# Nanobody binding to a Leptolyngbya 2OG-Fe(II) oxygenase

A tyrosine on a short helix was the focus of this site on the target, a 2OG-Fe(II) oxygenase from Leptolyngbya, and the starting nanobody gathered loop and framework residues around it. Nothing here was measured: the structures and the effects on binding were all predicted.

Target sequence: MKLAARYVQIDNWLSVEEHRHLLNYVSQQQPNFEPADMPFEGAVHRKAWVLFSFPEFSSLVEARIQAIFPDILAQLSLPSFEISQIEAQLTAHNDGNYYKIHTDNGIYHKSFESKVKTRLLTYVYYFHNEPKAFSGGELRLYDSTIVDNLYCYADSFQSIEPRNNRMIFFLSRQFHEVMPVSCSSQAFADSRFTINGWIHGLRPKSSPHRALSVRAGLKIGAPGGEVS

Starting nanobody: QVQLVESGGGLVQAGGSLRLSCAASGRTLGDDNVGWFRQAPGKERDIVAAIIPAFGSTYYADSVKGRFTISRDNAKNTVYLQMNSLKPEDTAVYYCNADYVDERVRALVDSWGQGTQVTVSS

Structure prediction before any mutation:
């Protein structure tokens, strides 16, 4: 049985002033961006540039996520869980940049200690300078299925445009990829920018955490997993 | 699917060192999650150490932290486990594992080696 990919979309995530301030900030940070594949020399699965420290804006995004978290869970049909960590990266995709199909929760073995670093939800906030000077960079968020007890991605997917000032949330276990970006100017200011990251659940030693049950179940095709 | 072959196990005295190797073929390990697991007699297979590229970091089980080091040589397509200050409790079959998206079957899969025996005598 095929389960449709689920996500929450919120447009106009930041105010006009916050959005302008962020774009100004990013332009000043260009020298501090690092290749995403730096520790993975020879890797061909991701080509992007990342700013790892941006405390003013990572704090802003984290606070907004916290404020609406119950609504996000309700829209994804998920039980409540306590957030243990919110990771954040500020990413630039310029000409020829991409991210091949993957999941964000690629921890595969049940004995891996789950109390600390289990990604449950992925978020991506899109922003760019106007007018938009790049093409491509759509997020493909794949439908899922189980075939012979394997967790698989289907041929079908939802294509999410990197629209300016758009935030999305989806389950970190969902297969996704970033389609190649074309940016003829190759100017940094013309990049597809995101603040993206991961929301972790916390599991106390003495009690099961609801978020871990959702991840551990890998409930492909479960009614609660669908979003249209 | 990747094939994984472990080597470097054997008999060693307590306090000694061994280096395990895991040679991969059929797929370049570059972006894959890779790790070492072990299974002692009568116990379940348990994680020892892992490299998880998406986290930009390594993981170690508490029982081996500070004594074992996982590393990867991408040019040789090989994963290593350096085991120092070995204890009798480290006696187990050690398995190499890779976890990745296999586009041929359109799935998140893992592959296991056949294992290599490590025996630590007191």
């Amino acid at each position: 049985m095929k389960l449709a990919a689920r996500y929450v979309q919120i447009d106009n995530w930041l105010s006009v002033e916050e959005h302008r301030h962020l774009l100004n900030y990013v332009s000043q940070q260009q020298p501090n961006f690092e290749p995403a594949d730096m520790p993975f020399e020879g890797a061909v699965h991701r080509k992007a540039w990342v700013l790892f420290s941006f405390p003013e804006f990572s704090s802003l995004v984290e606070a907004r996520i916290q404020a609406i978290f119950p609504d996000i869970l309700a829209q994804l049909s998920l039980p409540s869980f306590e957030i243990s960590q919110i990771e954040a990266q500020l990413t630039a995709h310029n000409d020829g940049n991409y991210y091949k199909i993957h999941t964000d929760n690629g921890i595969y073995h049940k004995s891996f200690e789950s109390k600390v670093k289990t990604r449950l939800l992925t978020y991506v906030y899109y922003f760019h300078n106007e007018p938009k000077a790049f093409s491509g960079g759509e997020l493909r968020l794949y439908d899922s299925t189980i075939v012979d007890n394997l967790y698989c991605y289907a041929d079908s997917f939802q294509s999410i445009e990197p629209r300016n000032n758009r935030m999305i949330f989806f389950l970190s276990r969902q297969f996704h990829e970033v389609m190649p970006v074309s940016c003829s100017s190759q100017a940094f200011a013309d990049s597809r920018f995101t603040i993206n990251g991961w929301i972790h659940g916390l599991r106390p030693k003495s009690s099961p955490h609801r978020a871990l049950s959702v991840r551990a179940g890998l409930k492909i095709g479960a009614p609660g997993g669908e979003v249209s | 699917q990747v094939q994984l072959v472990e080597s470097g196990g054997g008999l060693v005295q307590a306090g000694g060192s061994l280096r395990l190797s895991c040679a991969a073929s059929g797929r370049t390990l570059g972006d894959d999650n890779v790790g070492w697991f072990r299974q002692a007699p009568g116990k379940e297979r348990d994680i020892v150490a892992a490299i998880i590229p998406a986290f930009g970091s390594t993981y170690y089980a508490d029982s081996v932290k500070g004594r074992f080091t996982i590393s990867r040589d991408n040019a040789k397509n090989t994963v290593y486990l350096q085991m120092n200050s070995l204890k009798p409790e480290d006696t187990a079959v050690y398995y190499c594992n890779a976890d990745y998206v296999d586009e041929r079957v359109r799935a998140l899969v893992d592959s296991w080696g056949q294992g290599t025996q490590v025996t630590v005598s007191s």

Numbering runs sequentially along each chain, not by an antibody scheme. The tyrosine, target Tyr108, lay against binder Asn33, Phe37, Asn97 and Asp99, while CDR3 also paired with the target strand carrying Tyr151 and Tyr153. In each trial, a script made substitutions in the incumbent, the best binder so far. They always came in groups, so no single substitution was isolated.

## CDR3 and the target strand

Trial 1 changed Pro53 to Phe and Arg106 to Phe. Pro53 had rested on target Phe40, while Arg106 had hydrogen-bonded to the backbone of target Tyr153 and Ala154 and formed a salt bridge with Asp155. The prediction was a far less potent binder than the incumbent. No reliable pose emerged, but an uncharged ring could not have replaced that salt bridge.

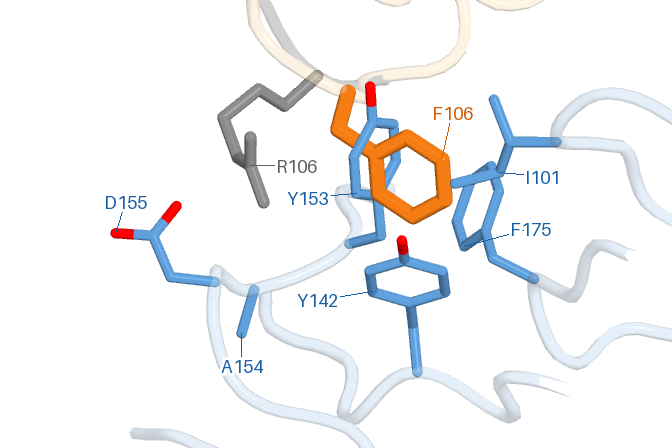
Arg106 to Phe, overlaid on the earlier pose, with the old side chain gray, the new one orange, and target residues including Tyr153 and Asp155 blue. Throughout, dashed lines are the polar contacts of just the one model drawn; some don't hold up in repeat predictions, and the text doesn't count them.

Trial 2 combined Arg106 to Phe with Asp31 to Gln and Tyr59 to Ile. Asp31 had touched target Ala43 and His45, and Tyr59 target Phe112. The modelled hold was far looser than the incumbent's. The binder could not be placed with confidence, and the missing charge at position 106 was again a suspect.

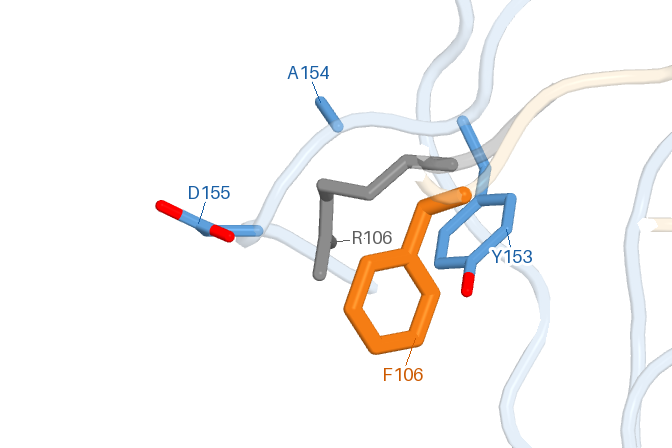
Arg106 to Phe, overlaid on the earlier pose beside target Tyr153, Ala154 and Asp155.

Trial 3 changed Arg27 to Trp, Asn97 to Asp and Leu108 to Val. Arg27 had grazed target His45, Asn97 had hydrogen-bonded to target Tyr108, and Leu108 had met target Tyr151 and Phe175. Predicted binding trailed the incumbent's by a wide margin. The pose was uncertain, though burying a charge beside the tyrosine or shortening the leucine could have been costly.

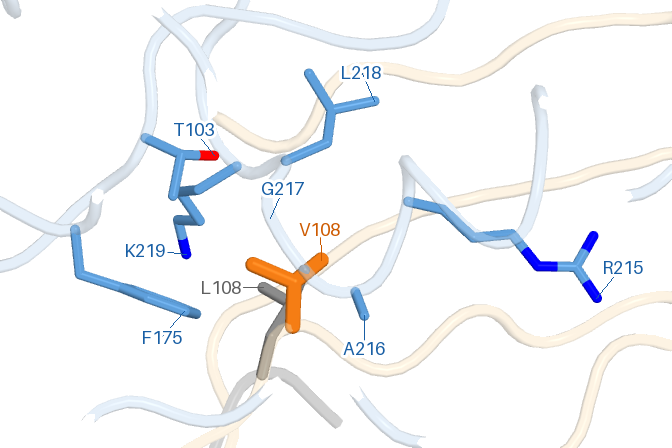
Leu108 to Val near target Thr103, Phe175 and Arg215.

Trial 4 changed Arg27 to Asn, Ile52 to Val and Arg106 to Ser. Unlike the salt-bridged Arg106, the first two had only brushed the target, at His45 and Phe112. The set was a computed setback for binding. No dependable pose resulted; serine was probably too short, as well as uncharged, to partner target Asp155.

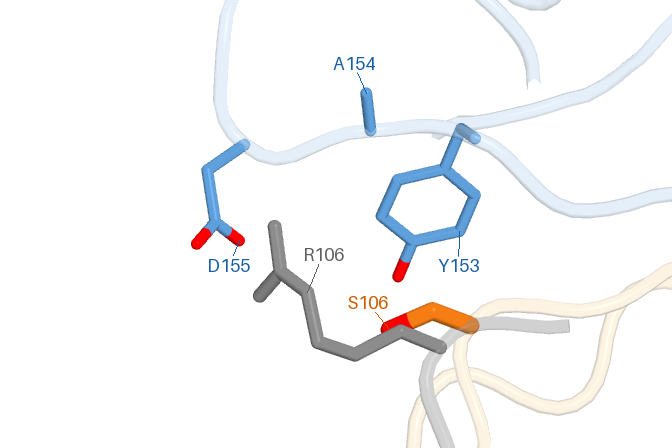
Arg106 to Ser beside target Tyr153, Ala154 and Asp155.

Trial 5 changed Phe55 to Leu, Tyr59 to Ile and Arg106 to Met, at positions that had contacted target Arg119, Phe112 and Asp155, respectively. These were predicted to render the binder far less potent. Its placement was unresolved, but methionine is long and neutral, hinting that length alone did not suffice at position 106.

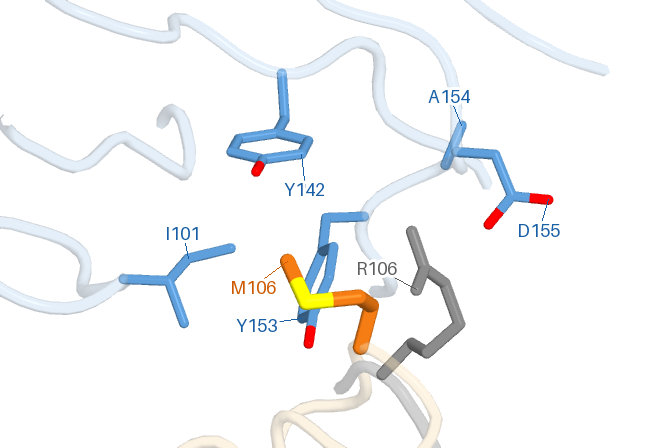
Arg106 to Met, overlaid on the earlier pose near target Tyr153 and Asp155.

Trial 6 changed Asp99 to Glu and Arg106 to Lys, whose old side chains had met target Tyr108 and Asp155, respectively. The pair left the predicted hold far tighter, and the variant became the incumbent. Lys106 kept the salt bridge and the backbone pairing with target Tyr153. Glu99 still touched the tyrosine, but also reached target Gly106 and hydrogen-bonded to the Ile107 backbone. The pose shifted, bringing binder Ala54 against target Tyr99 and pairing the backbones of binder Gly56 and target Ala36. Both charges were conserved, so the gain may have come from reach and shape, such as glutamate's extra methylene.

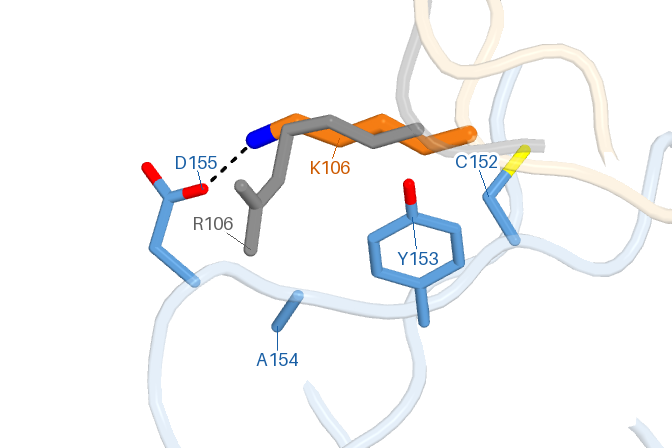
Arg106 to Lys beside target Cys152, Tyr153 and Asp155.

## The CDR loops around the target helix

Trial 7 changed Phe55 to Tyr, Ser57 to Arg and Val109 to Leu. Phe55 now only skimmed target Ala36 and Lys110, Ser57 grazed target Met38, and Val109 had no steady partner. Predicted binding surpassed the incumbent's, and all three were carried forward. Tyr55 lay against target His109 and hydrogen-bonded to Arg119, Arg57 reached target Phe52, and Leu109 met target Leu150. The larger side chains plausibly closed gaps, with tyrosine adding a polar tip and leucine a hydrophobic contact.

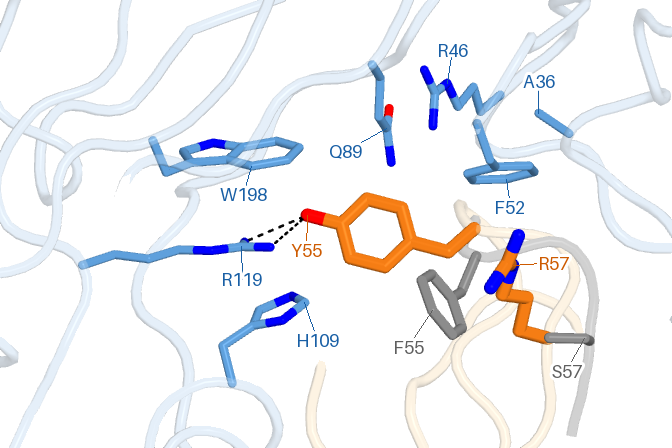
Phe55 to Tyr and Ser57 to Arg among target Phe52, His109 and Arg119.

Trial 8 changed Gly35 to Leu and Glu99 to Gln. The Gly35 backbone had hydrogen-bonded to target Tyr108, which Glu99 also touched. Together they were a large predicted setback. Gln99 kept the bond to target Ile107 and Leu35 reached target Phe112, but the pose moved and binder Asn33 and Phe37 lost the tyrosine. A side chain at position 35 may have crowded that ring out.

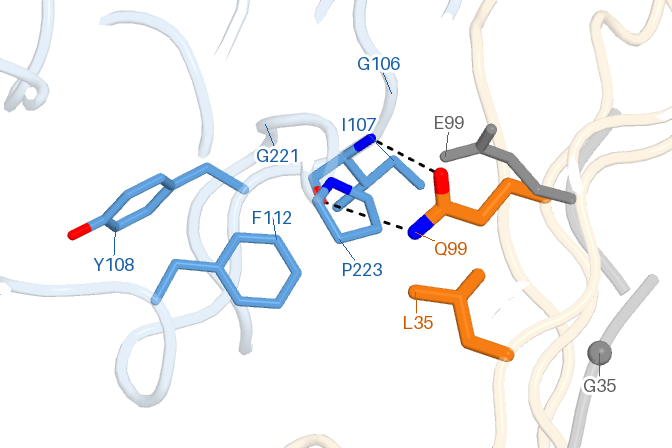
Glu99 to Gln and Gly35 to Leu near target Ile107, Tyr108 and Phe112.

Trial 9 changed Gly35 to Phe and Tyr55 to Leu, replacing hydrogen-bond partners of target Tyr108 and Arg119. The modelled binder was less potent than the incumbent. Phe35 met target Phe112, binder Asn33 and Ile47 came away from the tyrosine, and Leu55 scarcely reached the target. This again suggested that bulk at position 35 disturbed the tyrosine's pocket.

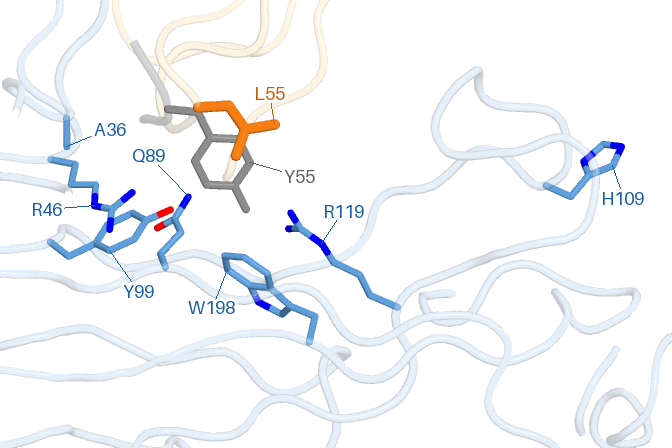
Tyr55 to Leu near target Ala36, His109 and Arg119.

Trial 10 changed Asn33 to Ser, Lys106 to Arg and Leu109 to Val, where the partners had included target Tyr108, Asp155 and Leu150, respectively. The computed hold was looser. Ser33 and Arg106 preserved their predecessors' contacts, whereas Val109 lost Leu150 and binder Ala54 slipped off target Arg46 and Tyr99. Reduced packing therefore seemed a likelier cause than the exchange of positive side chains.

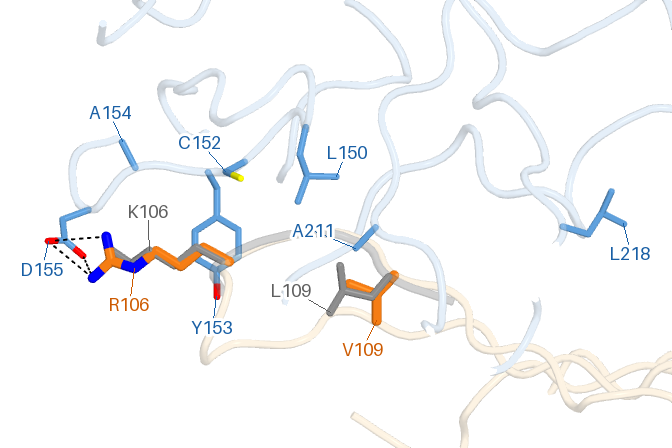
Lys106 to Arg and Leu109 to Val beside target Leu150, Tyr153 and Asp155.

## CDR2 and the neighbouring target loops

Trial 11 changed Tyr55 to Ile and Arg57 to Phe. Tyr55 had engaged target His109 and Arg119, and Arg57 target Phe52. Predicted binding resembled that of the incumbent, which was retained. Ile55 found target Lys110, Phe57 had no lasting contact, and binder Ile52 gained target Phe112. Either the new packing compensated or the old contacts contributed little.

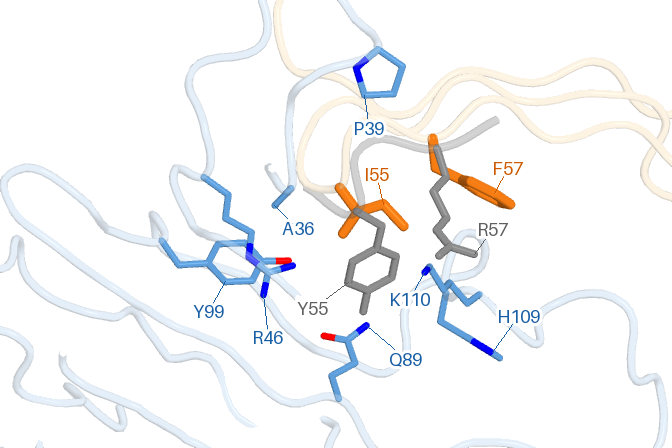
Tyr55 to Ile and Arg57 to Phe near target Pro39, His109 and Lys110.

Trial 12 changed Ile52 to Glu and Ala54 to Leu. Ile52 had leaned on target Tyr108, while Ala54 had nestled against target Arg46 and Tyr99, its backbone hydrogen-bonded to the arginine. The pair was a major setback in the prediction. Leu54 kept the packing without the bond, Glu52 merely grazed target His109, and a shifted pose cost binder Asp31 its bonds to target Val44 and His45. Charge in a hydrophobic spot, bulk in a tight one, or both may have displaced the binder.

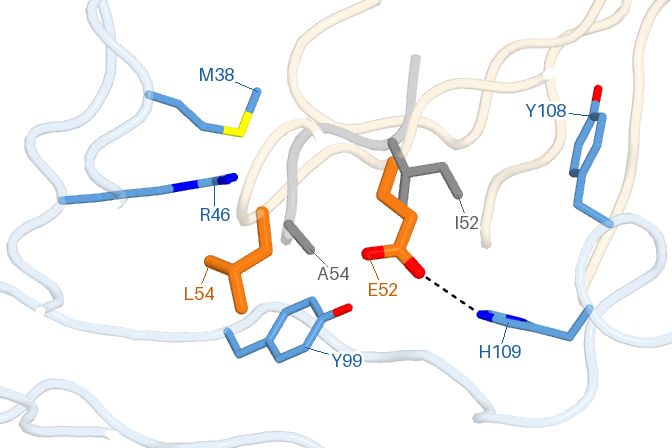
Ala54 to Leu and Ile52 to Glu among target Arg46, Tyr99 and Tyr108.

Trial 13 changed Ala54 to Leu, Glu99 to Asp and Leu109 to Ser, at contacts with target Arg46, Ile107 and Leu150, respectively. The resulting binder was expected to be far less potent. With no trustworthy pose, contacts could not explain this, although crowding at position 54 and shorter reach in CDR3 were plausible causes.

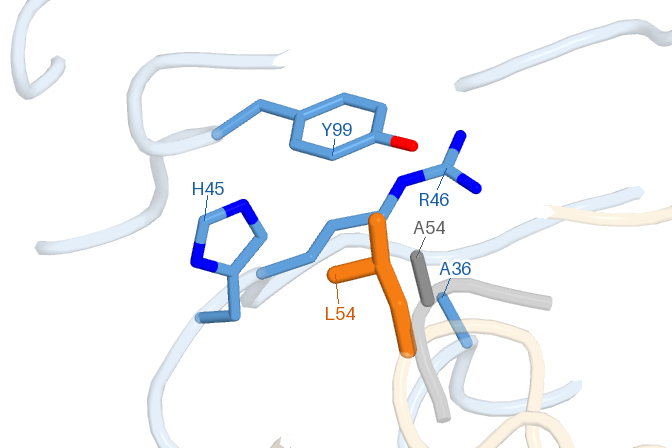
Ala54 to Leu, overlaid on the earlier pose near target His45, Arg46 and Tyr99.

Trial 14 changed Ala54 to Asp, Tyr55 to Leu and Asp110 to Lys. The first two had bonded to target Arg46 and Arg119, while Asp110 had hardly touched target Ile107. The predicted hold stayed about as it was, and the incumbent remained. Asp54 hydrogen-bonded to target His109, Leu55 rested on that histidine, and binder Lys110 met Ile107. These contacts may have offset losses elsewhere, including the backbone pairing with target Ala36.

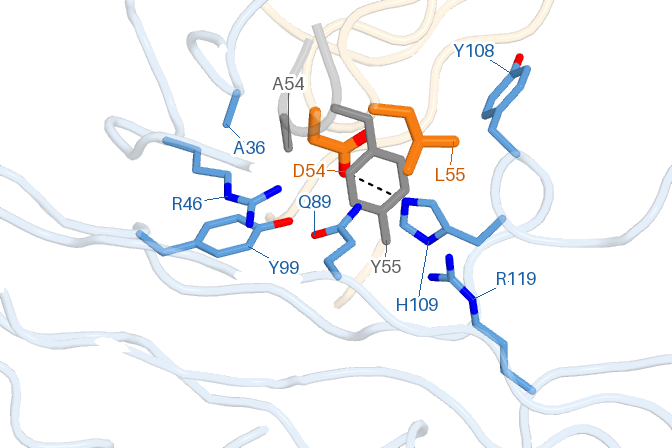
Tyr55 to Leu and Ala54 to Asp among target Arg46, His109 and Arg119.

Trial 15 changed Gly30 to Ala, Ile52 to Pro and Ala54 to Gly. Gly30 had brushed target Ala43, Ile52 had touched target Tyr108, and Ala54 target Arg46 and Tyr99. Computed binding trailed the incumbent's. In a shifted pose, none of the new residues made firm contact, and binder Tyr55 lost target His109 and Arg119. Proline restricts a backbone and glycine loosens it, so CDR2 may have changed shape.

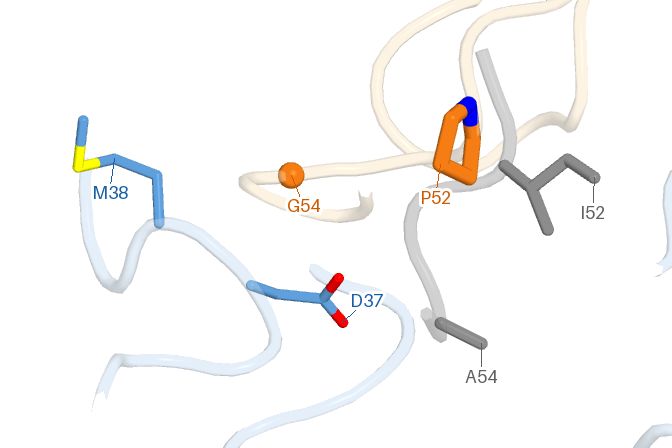
Ala54 to Gly and Ile52 to Pro near target Asp37 and Met38, with the old binder overlaid on the new pose.

## The helix and its adjoining loop

Trial 16 changed Asn33 to Asp, Tyr59 to Arg and Arg104 to Asn. Asn33 had touched target Tyr108 and Tyr59 target Phe112, while Arg104 had no stable partner. The set was a predicted improvement and became the incumbent. Arg59 stayed against Phe112 and added hydrogen bonds to the backbone of target Tyr108 and Lys110; contacts at the other two positions were unchanged. Arginine suits exposed backbone carbonyls at a helix end, which may have helped, even though binder Asp62 now approached the like-charged target Glu113.

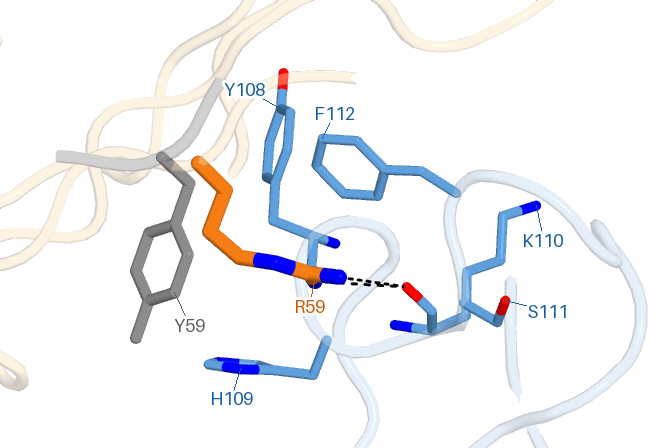
Tyr59 to Arg beside target Tyr108, Lys110 and Phe112.

Trial 17 changed Pro53 to Ser and Asn97 to Ile. Pro53 had lightly touched the target loop around Phe40, and Asn97 had both packed against and hydrogen-bonded to target Tyr108. The pair was predicted to render the binder less potent. Ser53 remained marginal, and Ile97 kept only the backbone bond, suggesting that the tyrosine was better served by an amide.

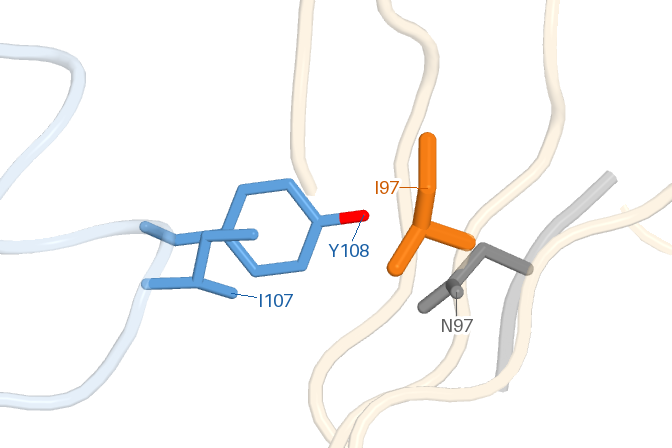
Asn97 to Ile beside target Ile107 and Tyr108.

## The whole interface

The best design came from trial 16, with predicted binding far better than at the start. It carried Asn33 to Asp, Phe55 to Tyr, Ser57 to Arg, Tyr59 to Arg, Asp99 to Glu, Arg104 to Asn, Arg106 to Lys and Val109 to Leu.

Final nanobody: QVQLVESGGGLVQAGGSLRLSCAASGRTLGDDDVGWFRQAPGKERDIVAAIIPAYGRTRYADSVKGRFTISRDNAKNTVYLQMNSLKPEDTAVYYCNAEYVDENVKALLDSWGQGTQVTVSS

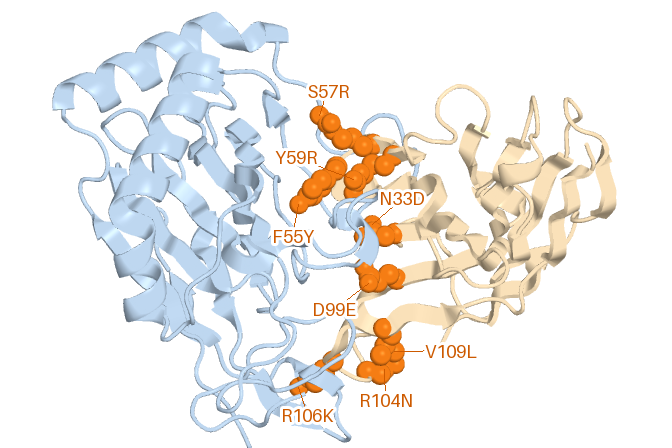
The final complex, with the target pale blue, the binder pale orange and side chains that differ from the start as orange spheres.

The predictions favored a binder that enclosed target Tyr108, with glycine at position 35 to leave room, hydrophobic isoleucine at 52, a neutral amide at 97, and Glu99 and Arg59 reaching the nearby target backbone. Along the strand, they favored a positive residue at binder position 106, lysine in the best design, facing target Asp155, and leucines at 108 and 109 against target Phe175 and Leu150. Alanine suited binder position 54, although aspartate was tolerated in one combination, and positions 55 and 57 appeared more forgiving. Within the limits of grouped substitutions, the predictions argued against an uncharged residue at 106, bulk at 35, leucine or glycine at 54, glutamate or proline at 52, aspartate or isoleucine at 97, and shorter side chains at 108 and 109.